Changing a minibinder against a BrnT family toxin

Target, a BrnT family toxin from a Deltaproteobacteria bacterium: MRFRELEAEWDDDNIEHIARHGVTPEEVEEIVYEDCYPSWIVRGRRRGIKETRWTVFGQTCAGRYLIAVIAPYTQRGVWRAVTARDMEHHTRRRYQQWRRS

Starting minibinder, 90 residues: LLAELKVRFDLAALASDNPEIGLANMAAQAADEYARREGNLSPRTLWRIFIELLEELREAYDRWEEEQEAAGRIEGMTDSEKVRAFARSL

A model of the two together, with the target as the first chain:
């Protein structure tokens, strides 16, 4: 899955939201754009929701394991981070196995 | 697959401000339980099981959330509270 044609849209709300988990906009961009390591990206499926969301499992260039939820707004040429935080231990194990397989 | 595992979820690890992350964490815990029971599984097989569990959990969560909304039982709940309540319902 690719989001390279879309720009990240940041505002005070989503910057502050991820900052509560110690995550910066740059770190989210690194895993969404796969700057250093491959990311595993899955489409979220939710009944009755108005926007498509994607869950991104990735590793930042500094080696941090993150999980993020993002929403594309293709007609505006952007995507927005909904949230991002460190992977829980079980989840990190699954991501590492995927990357090695 | 999920029902057969009867996973006892670590609810503290499900404290997330977003259901997508909470469900992914549940799927990872369930995959760990599957791996403990089955033993000697290849990385590809464990990855496939994790994806299947995540898909099952997403479908179950959507049905659970809809049922709770119809019954008026989720008004005012945070996303973290919803994920925990869902996990307890399994």
């Amino acid at each position: 899955m690719r989001f390279r044609e879309l720009e990240a849209e940041w505002d005070d709300d989503n910057i502050e939201h991820i900052a509560r988990h110690g995550v910066t906009p740059e770190e989210v961009e690194e895993i969404v754009y796969e700057d250093c390591y491959p990311s595993w990206i899955v489409r979220g499926r939710r009944r009755g929701i108005k926007e498509t969301r994607w869950t991104v499992f990735g590793q930042t260039c500094a080696g941090r394991y993150l999980i993020a939820v993002i929403a594309p707004y293709t007609q505006r040429g952007v995507w927005r981070a909904v949230t991002a935080r460190d992977m829980e231990h079980h989840t990190r194990r699954r991501y590492q196995q995927w990357r090695r397989s | 697959l999920l029902a057969e595992l009867k996973v006892r979820f670590d609810l503290a690890a499900l404290a997330s401000d977003n259901p997508e992350i909470g469900l992914a964490n549940m799927a990872a815990q369930a995959a760990d339980e599957y791996a403990r029971r089955e033993g000697n599984l290849s990385p590809r097989t464990l990855w496939r099981i994790f994806i299947e569990l995540l898909e099952e959990l997403r479908e179950a969560y959507d049905r659970w959330e809809e049922e709770q909304e119809a019954a008026g039982r989720i008004e005012g709940m945070t996303d973290s509270e919803k994920v925990r309540a869902f996990a307890r319902s399994l």

The target site combines a strand surface bearing the hydrophobic Trp40, Val42, Phe57, Ile67 and Val69, a basic stretch from Arg43 to Arg47, and a helix carrying His90, Arg94 and Trp98. The binder covers it with two helices and a loop that lies near target His17 and Thr83. All structures and binding effects described here are computed predictions, and none is a measurement. Each mutant is made from the incumbent, the best design so far, and compared with it.

Problem 1. Binder Asn18, in the loop, rests on target Thr83, while Arg44 in the binder's second helix grazes target Ser101. Does N18F/R44L reduce predicted binding? Solution. No, it increases predicted binding, and the mutant becomes the incumbent. Phe18 lies against target His17, Val82 and Thr83, whereas Leu44 only brushes target Trp98 and Ser101. Binder Glu20 also gains a salt bridge to target Arg53. Fuller nonpolar contact at 18 is a plausible cause, but the two changes are not separated.

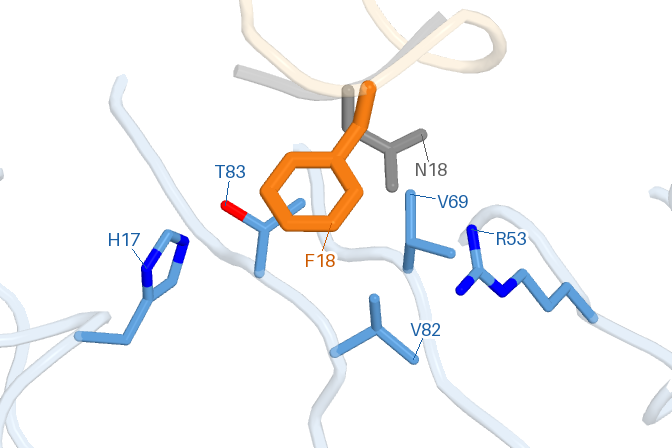
N18F is shown with target His17, Val82 and Thr83, the old side chain in gray, the new in orange and target residues in blue. Each close-up shows one of several predicted models, with close polar atoms joined by dashes; the text counts only contacts that most of the models share.

Problem 2. Binder Arg58, in the second helix, hydrogen-bonds to the backbone of target Arg43 and sits against Gly44. What's the binding verdict on R58F? Solution. Favorable: predicted binding is stronger, and the change is kept. Phe58 gives up the hydrogen bond and covers target Gly44 and Arg45. That arginine now also meets binder Pro19 and Tyr61 and pairs with binder Glu65. A flat ring probably suits the exposed backbone at a glycine, and removing a positive charge may ease the approach to this basic stretch.

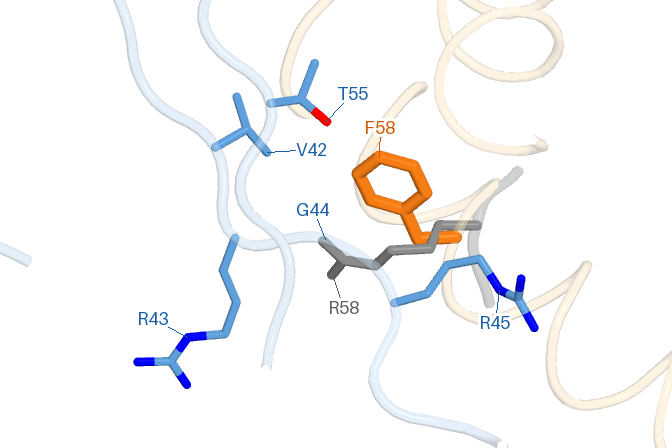
R58F is shown with target Arg43, Gly44 and Arg45.

Problem 3. In the binder's second helix, Pro43 touches target Gln97 and Ser101, and Tyr61 touches target Arg45. For P43D/Y61F, in which direction, if any, does binding move? Solution. Downward: modelled binding deteriorates, so the incumbent stays. Asp43 keeps target Gln97 and trades Ser101 for a salt bridge to Arg100, and Phe61 still meets target Arg45. Binder Ile51 loses target Val42. The new charge pair may not repay the lost packing, though either change could be responsible.

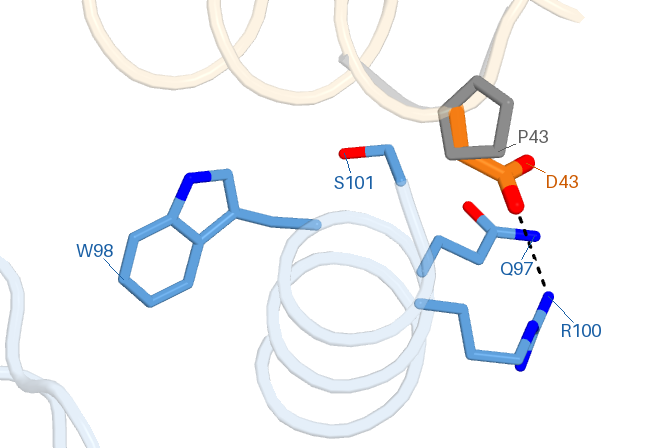
P43D is shown with target Gln97, Arg100 and Ser101.

Problem 4. In the binder loop, Ala13 just reaches target Glu88, and Phe18 covers target His17, Val82 and Thr83. What would you expect from A13F/F18D? Solution. Expect much weaker binding; the mutant is dropped. Phe13 meets target Glu88 and His89, while Asp18 hydrogen-bonds to target His17 and keeps Thr83 but loses Val82. Placing a carboxylate on a partly nonpolar patch probably carries a desolvation cost, although the added bulk at 13 could also hurt.

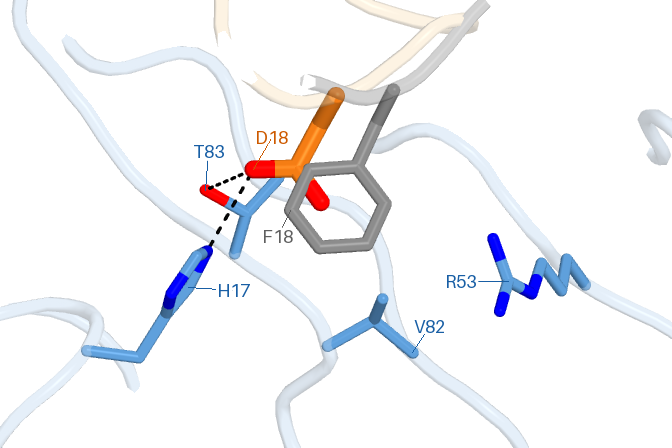
F18D is shown with target His17, Val82 and Thr83.

Problem 5. Binder Ala31, in the first helix, makes faint contact with target Arg94. Does A31V reduce predicted binding? Solution. No, predicted binding holds, and the incumbent keeps alanine. Val31 sits more fully against target Arg94, while binder Leu54 loses target Val42. The gain and loss may cancel, or both may be unimportant.

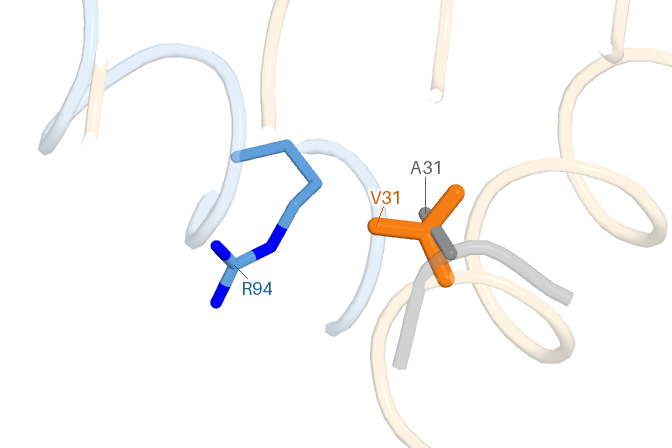
A31V is shown with target Arg94.

Problem 6. The ring of binder Phe18 spans target His17, Val82 and Thr83. What's the binding verdict on F18V? Solution. Indifferent: no real difference is predicted, and Phe18 stays. Val18 only skims target Arg53, Val69, Val82 and Thr83, but binder Asp17 gains hydrogen bonds to target His21 and Thr83. The ring appears dispensable, perhaps because the loop can compensate around a smaller nonpolar side chain.

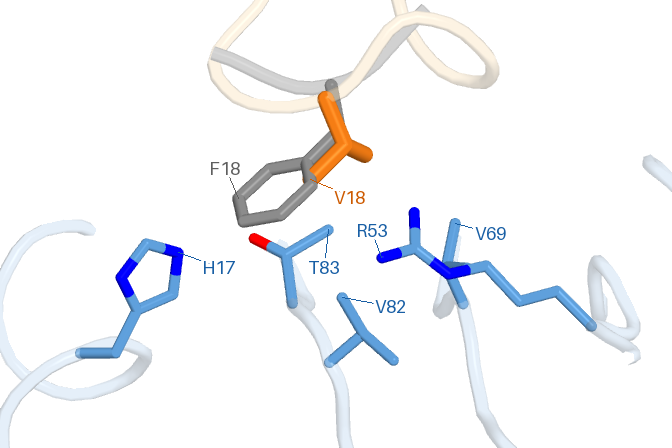
F18V is shown with target His17, Arg53, Val69, Val82 and Thr83.

Problem 7. Binder Asn25, in the first helix, rests on target Glu88, and binder Tyr61 on target Arg45. For N25M/Y61R, which way, if any, does binding shift? Solution. Downward: computed binding worsens, and neither change is kept. Neither new side chain finds a lasting partner on the target, and binder Pro19, Ala28 and Gln29 also lose contacts. Arg61 may be repelled by target Arg45, and methionine may suit the polar surroundings of position 25 poorly. Their shares are unresolved.

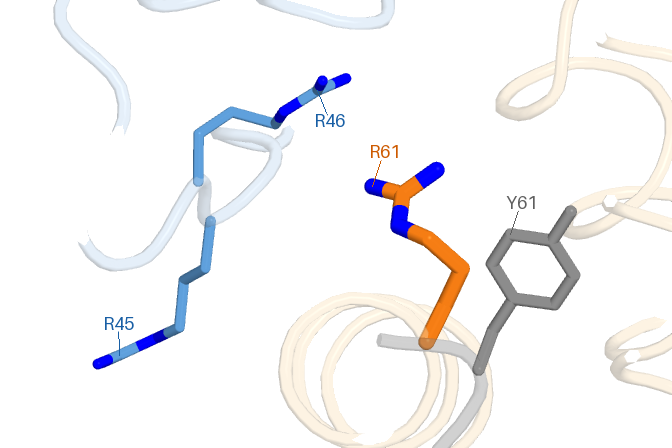
Y61R is shown with target Arg45 and Arg46.

Problem 8. In the second helix, binder Trp47 nestles among target Trp40, Phe57, Arg94, Tyr95 and Trp98. Binder Asp62 forms a salt bridge with target Arg45 and touches Arg47. What would you expect from W47Y/D62Q? Solution. Expect far weaker binding, so the incumbent stands. Tyr47 retains only target Trp40 and Trp98, and Gln62 lies against target Arg46 and Arg47 without the salt bridge. Tyrosine probably underfills a pocket that suits the larger indole, though the lost charge may contribute.

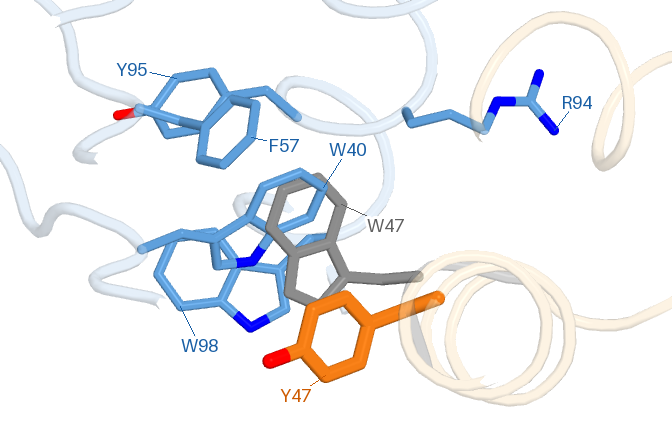
W47Y is shown with target Trp40, Phe57, Arg94, Tyr95 and Trp98.

Problem 9. Binder Glu65, in the second helix, forms salt bridges with target Arg45 and Arg47. Does E65D reduce predicted binding? Solution. No, binding holds in the prediction, and Glu65 is retained. The shorter Asp65 has no persistent target contact, and binder Pro19, Tyr61 and Asp62 lose interactions with target Arg45. Binder Glu66, however, pairs with target Arg47. These charge pairs seem either replaceable or of modest value.

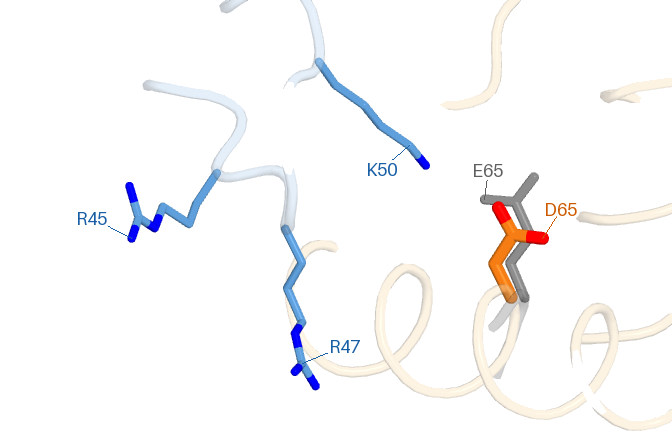
E65D is shown with target Arg45, Arg47 and Lys50.

Problem 10. Binder Ser16, in the loop, lightly touches target Arg85, and binder Leu44 brushes target Trp98 and Ser101. What's the binding verdict on S16D/L44R? Solution. Favorable: modelled binding is stronger, and this mutant becomes the incumbent. Asp16 only grazes target Arg85, as the restored Arg44 does target Ser101, so the contacts do not explain the gain. Longer-range attraction between Asp16 and the basic target is one possibility. The reversal at 44 also suggests that leucine is unnecessary there.

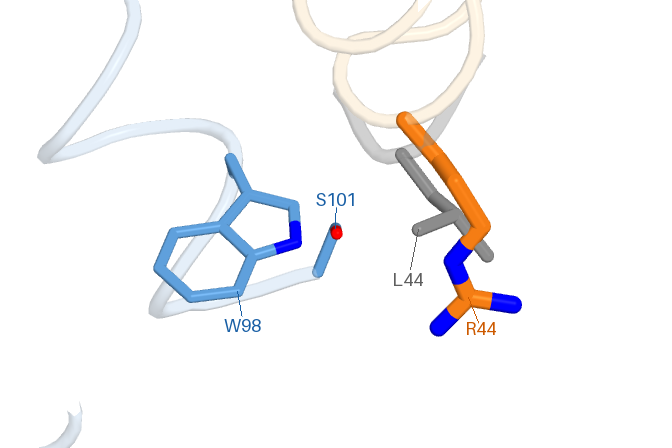
L44R is shown with target Trp98 and Ser101.

Problem 11. Binder Glu20, in the first helix, pairs with target Arg53 and touches Val69, while binder Phe58 covers target Gly44 and Arg45. For E20D/F58E, what is the direction of any effect on binding? Solution. Steeply downward in the prediction; the mutant is discarded. Asp20 keeps both partners and adds a salt bridge to target Arg46. Glu58 hydrogen-bonds to the backbone of target Arg45 but leaves Gly44. Binder Trp47 loses target Phe57 and Tyr95, and binder Leu54 also loses Phe57. The new polar contacts apparently cannot replace this packing, though neither change is tested alone.

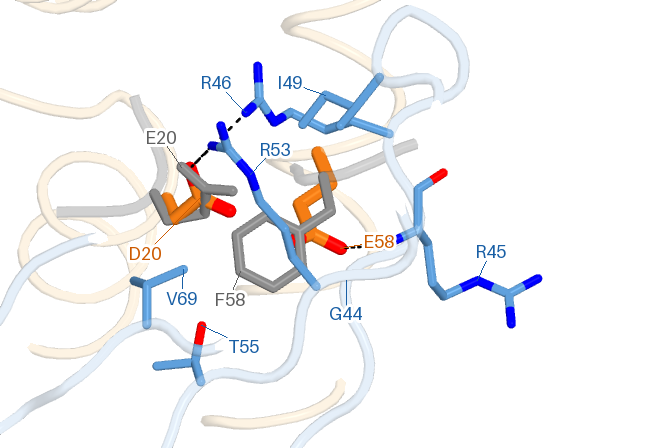
E20D/F58E is shown with target Gly44, Arg45, Arg46, Arg53 and Val69.

Problem 12. In the second helix, binder Ile51 sits on target Trp40 and Val42, and binder Phe58 on target Gly44 and Arg45. What would you expect from I51H/F58L? Solution. Expect much weaker binding, leaving the incumbent in place. His51 keeps only target Trp40, and Leu58 merely skims target Arg43, Gly44 and Arg45. Binder Trp47 loses target Phe57, Arg94 and Tyr95. Greater polarity at 51, the missing ring at 58, or both may unseat the helix.

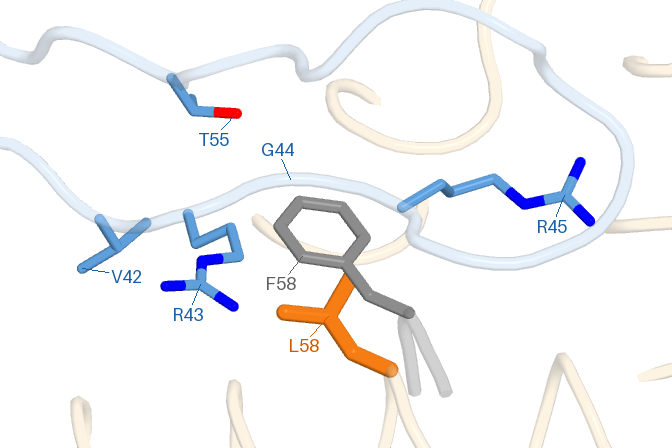
F58L is shown with target Arg43, Gly44 and Arg45.

Problem 13. Binder Phe18 rests against target His17, Val82 and Thr83. Does F18Y reduce predicted binding? Solution. No, computed binding holds, and the incumbent is unchanged. Tyr18 touches the same residues, and binder Arg44 gains a hydrogen bond to the backbone of target Ser101. The ring probably does the same job, with the hydroxyl adding little.

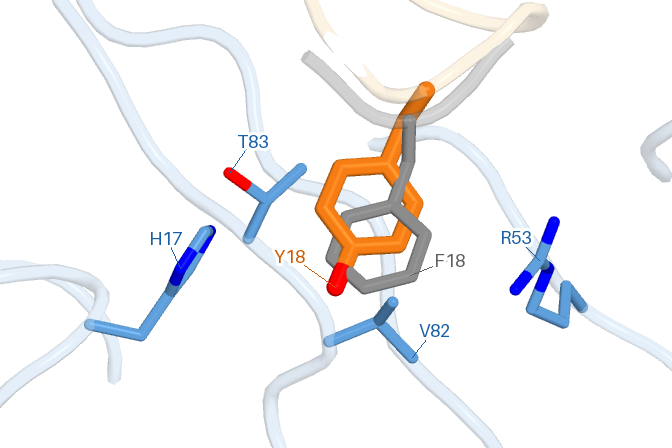
F18Y is shown with target His17, Val82 and Thr83.

Problem 14. Binder Phe58 lies across target Gly44 and Arg45. What's the binding verdict on F58H? Solution. Indifferent: predicted binding is about the same, and Phe58 stays. His58 preserves both contacts and hydrogen-bonds to the backbone of target Arg43. Since the original arginine makes that bond too yet fares worse, a flat ring looks like the useful feature. That reading also fits the glutamate and leucine mutants.

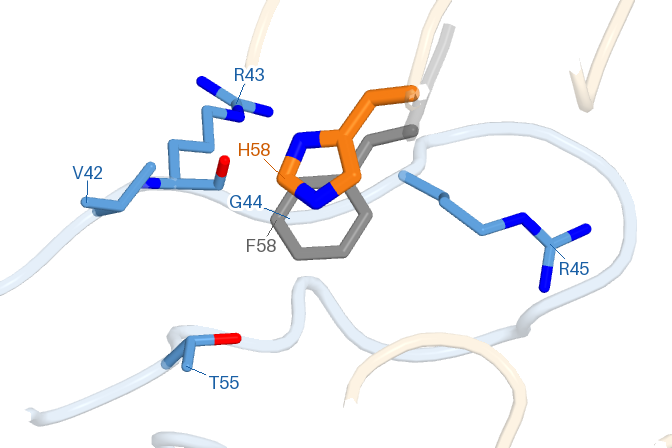
F58H is shown with target Arg43, Gly44 and Arg45.

Problem 15. Binder Phe18 meets target His17, Val82 and Thr83, and binder Ile21, in the first helix, meets target Ile67 and Thr83. For F18W/I21E, which way, if any, does binding move? Solution. Downward: modelled binding deteriorates greatly, and the mutant is dropped. Trp18 keeps the old partners, adding contact with target Arg53 and a hydrogen bond to His17. Glu21 leaves target Ile67 and Thr83 for a salt bridge with Arg85. Lost hydrophobic contact at 21 is the likelier cause, but crowding by tryptophan cannot be excluded.

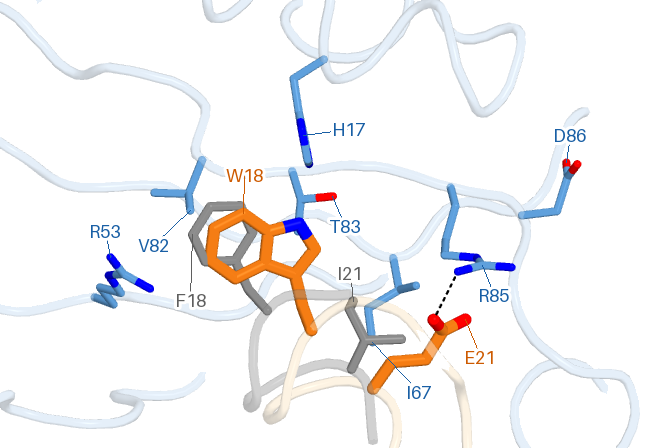
F18W/I21E is shown with target His17, Arg53, Ile67, Thr83 and Arg85.

Problem 16. Binder Arg44 grazes target Ser101, while binder Trp47 sits among target Trp40, Phe57, Arg94, Tyr95 and Trp98. What would you expect from R44K/W47Y? Solution. Expect far weaker binding; neither change is carried forward. Lys44 remains peripheral, Tyr47 again reaches only target Trp40 and Trp98, and binder Ile51 loses target Trp40 and Val42. W47Y now accompanies a large predicted loss alongside two different changes, which implicates it without isolating it.

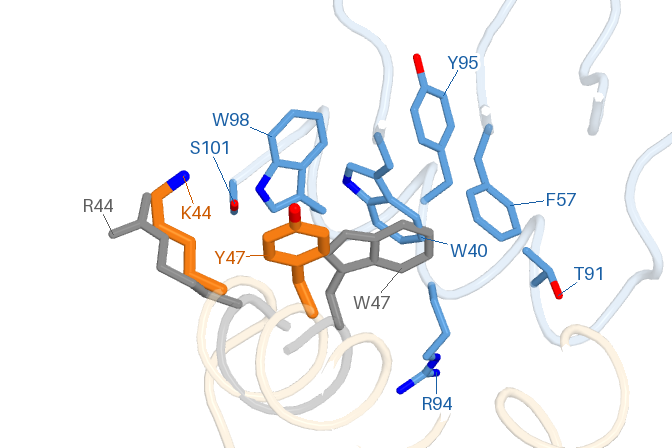
R44K/W47Y is shown with target Trp40, Phe57, Arg94, Tyr95, Trp98 and Ser101.

Problem 17. Binder Leu23, in the first helix, has no regular target contact, and binder Glu65 pairs with target Arg45 and Arg47. Does L23Q/E65W reduce predicted binding? Solution. Yes, it reduces predicted binding, and the incumbent stays. Gln23 just reaches target Arg46, and Trp65 finds no stable partner. E65D sheds the same salt bridges harmlessly, so contacts alone do not explain this result. Losing the negative charge, or disturbing the binder's own packing at 23, may matter.

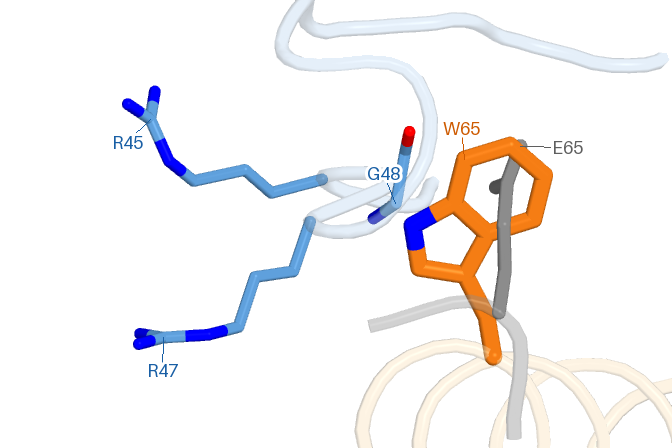
E65W is shown with target Arg45, Arg47 and Gly48.

Problem 18. In the second helix, binder Pro43 touches target Gln97 and Ser101, and binder Phe50 touches target Phe57. What's the binding verdict on P43A/F50L? Solution. Indifferent: no real difference is computed, so the incumbent remains. Ala43 keeps target Gln97, and Leu50 meets target Arg94, while binder Ile51 picks up target Phe57. Neighboring hydrophobic side chains seem able to share this surface.

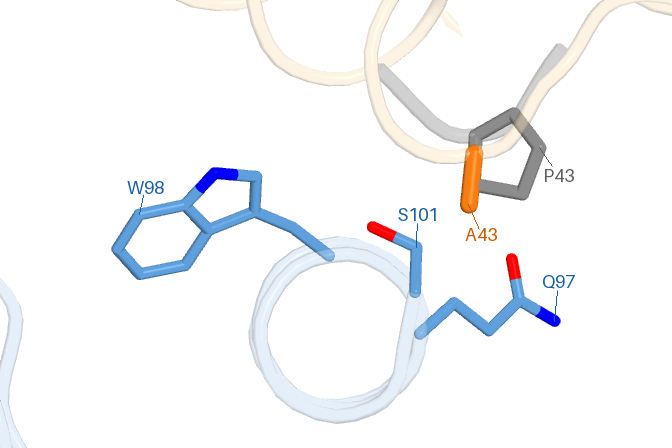
P43A is shown with target Gln97, Trp98 and Ser101.

The best design overall is mutant 10, which is predicted to bind far better than the start, with an interface modelled confidently. Because position 44 returns to arginine, its net changes are S16D/N18F/R58F.

Its sequence: LLAELKVRFDLAALADDFPEIGLANMAAQAADEYARREGNLSPRTLWRIFIELLEELFEAYDRWEEEQEAAGRIEGMTDSEKVRAFARSL

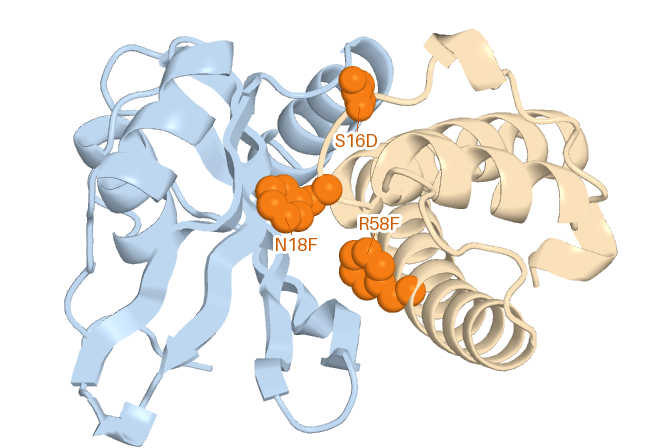
The whole final complex is shown with the target in pale blue, the binder in pale orange and side chains that differ from the start as orange spheres.

Against this target, the predictions favor a hydrophobic core built on binder Trp47, which fills the pocket between the target's strands and helix. Binder Ile51 supports it on target Trp40 and Val42, and binder Ile21 covers target Ile67 and Thr83, although the evidence for all three comes from paired changes. Binder position 58 favors a flat ring, phenylalanine or histidine, over target Gly44 and Arg45. Position 18 accepts phenylalanine, tyrosine or valine. Around this core, acidic side chains complement the target's arginines, though individual salt bridges can be spared.

The predictions argue against shrinking binder Trp47, putting polar or charged side chains at 21 or 51, placing a carboxylate at 18 or 58, and pointing arginine at the target's basic stretch. Above all, they favor preserving nonpolar packing over trading it for another hydrogen bond or salt bridge.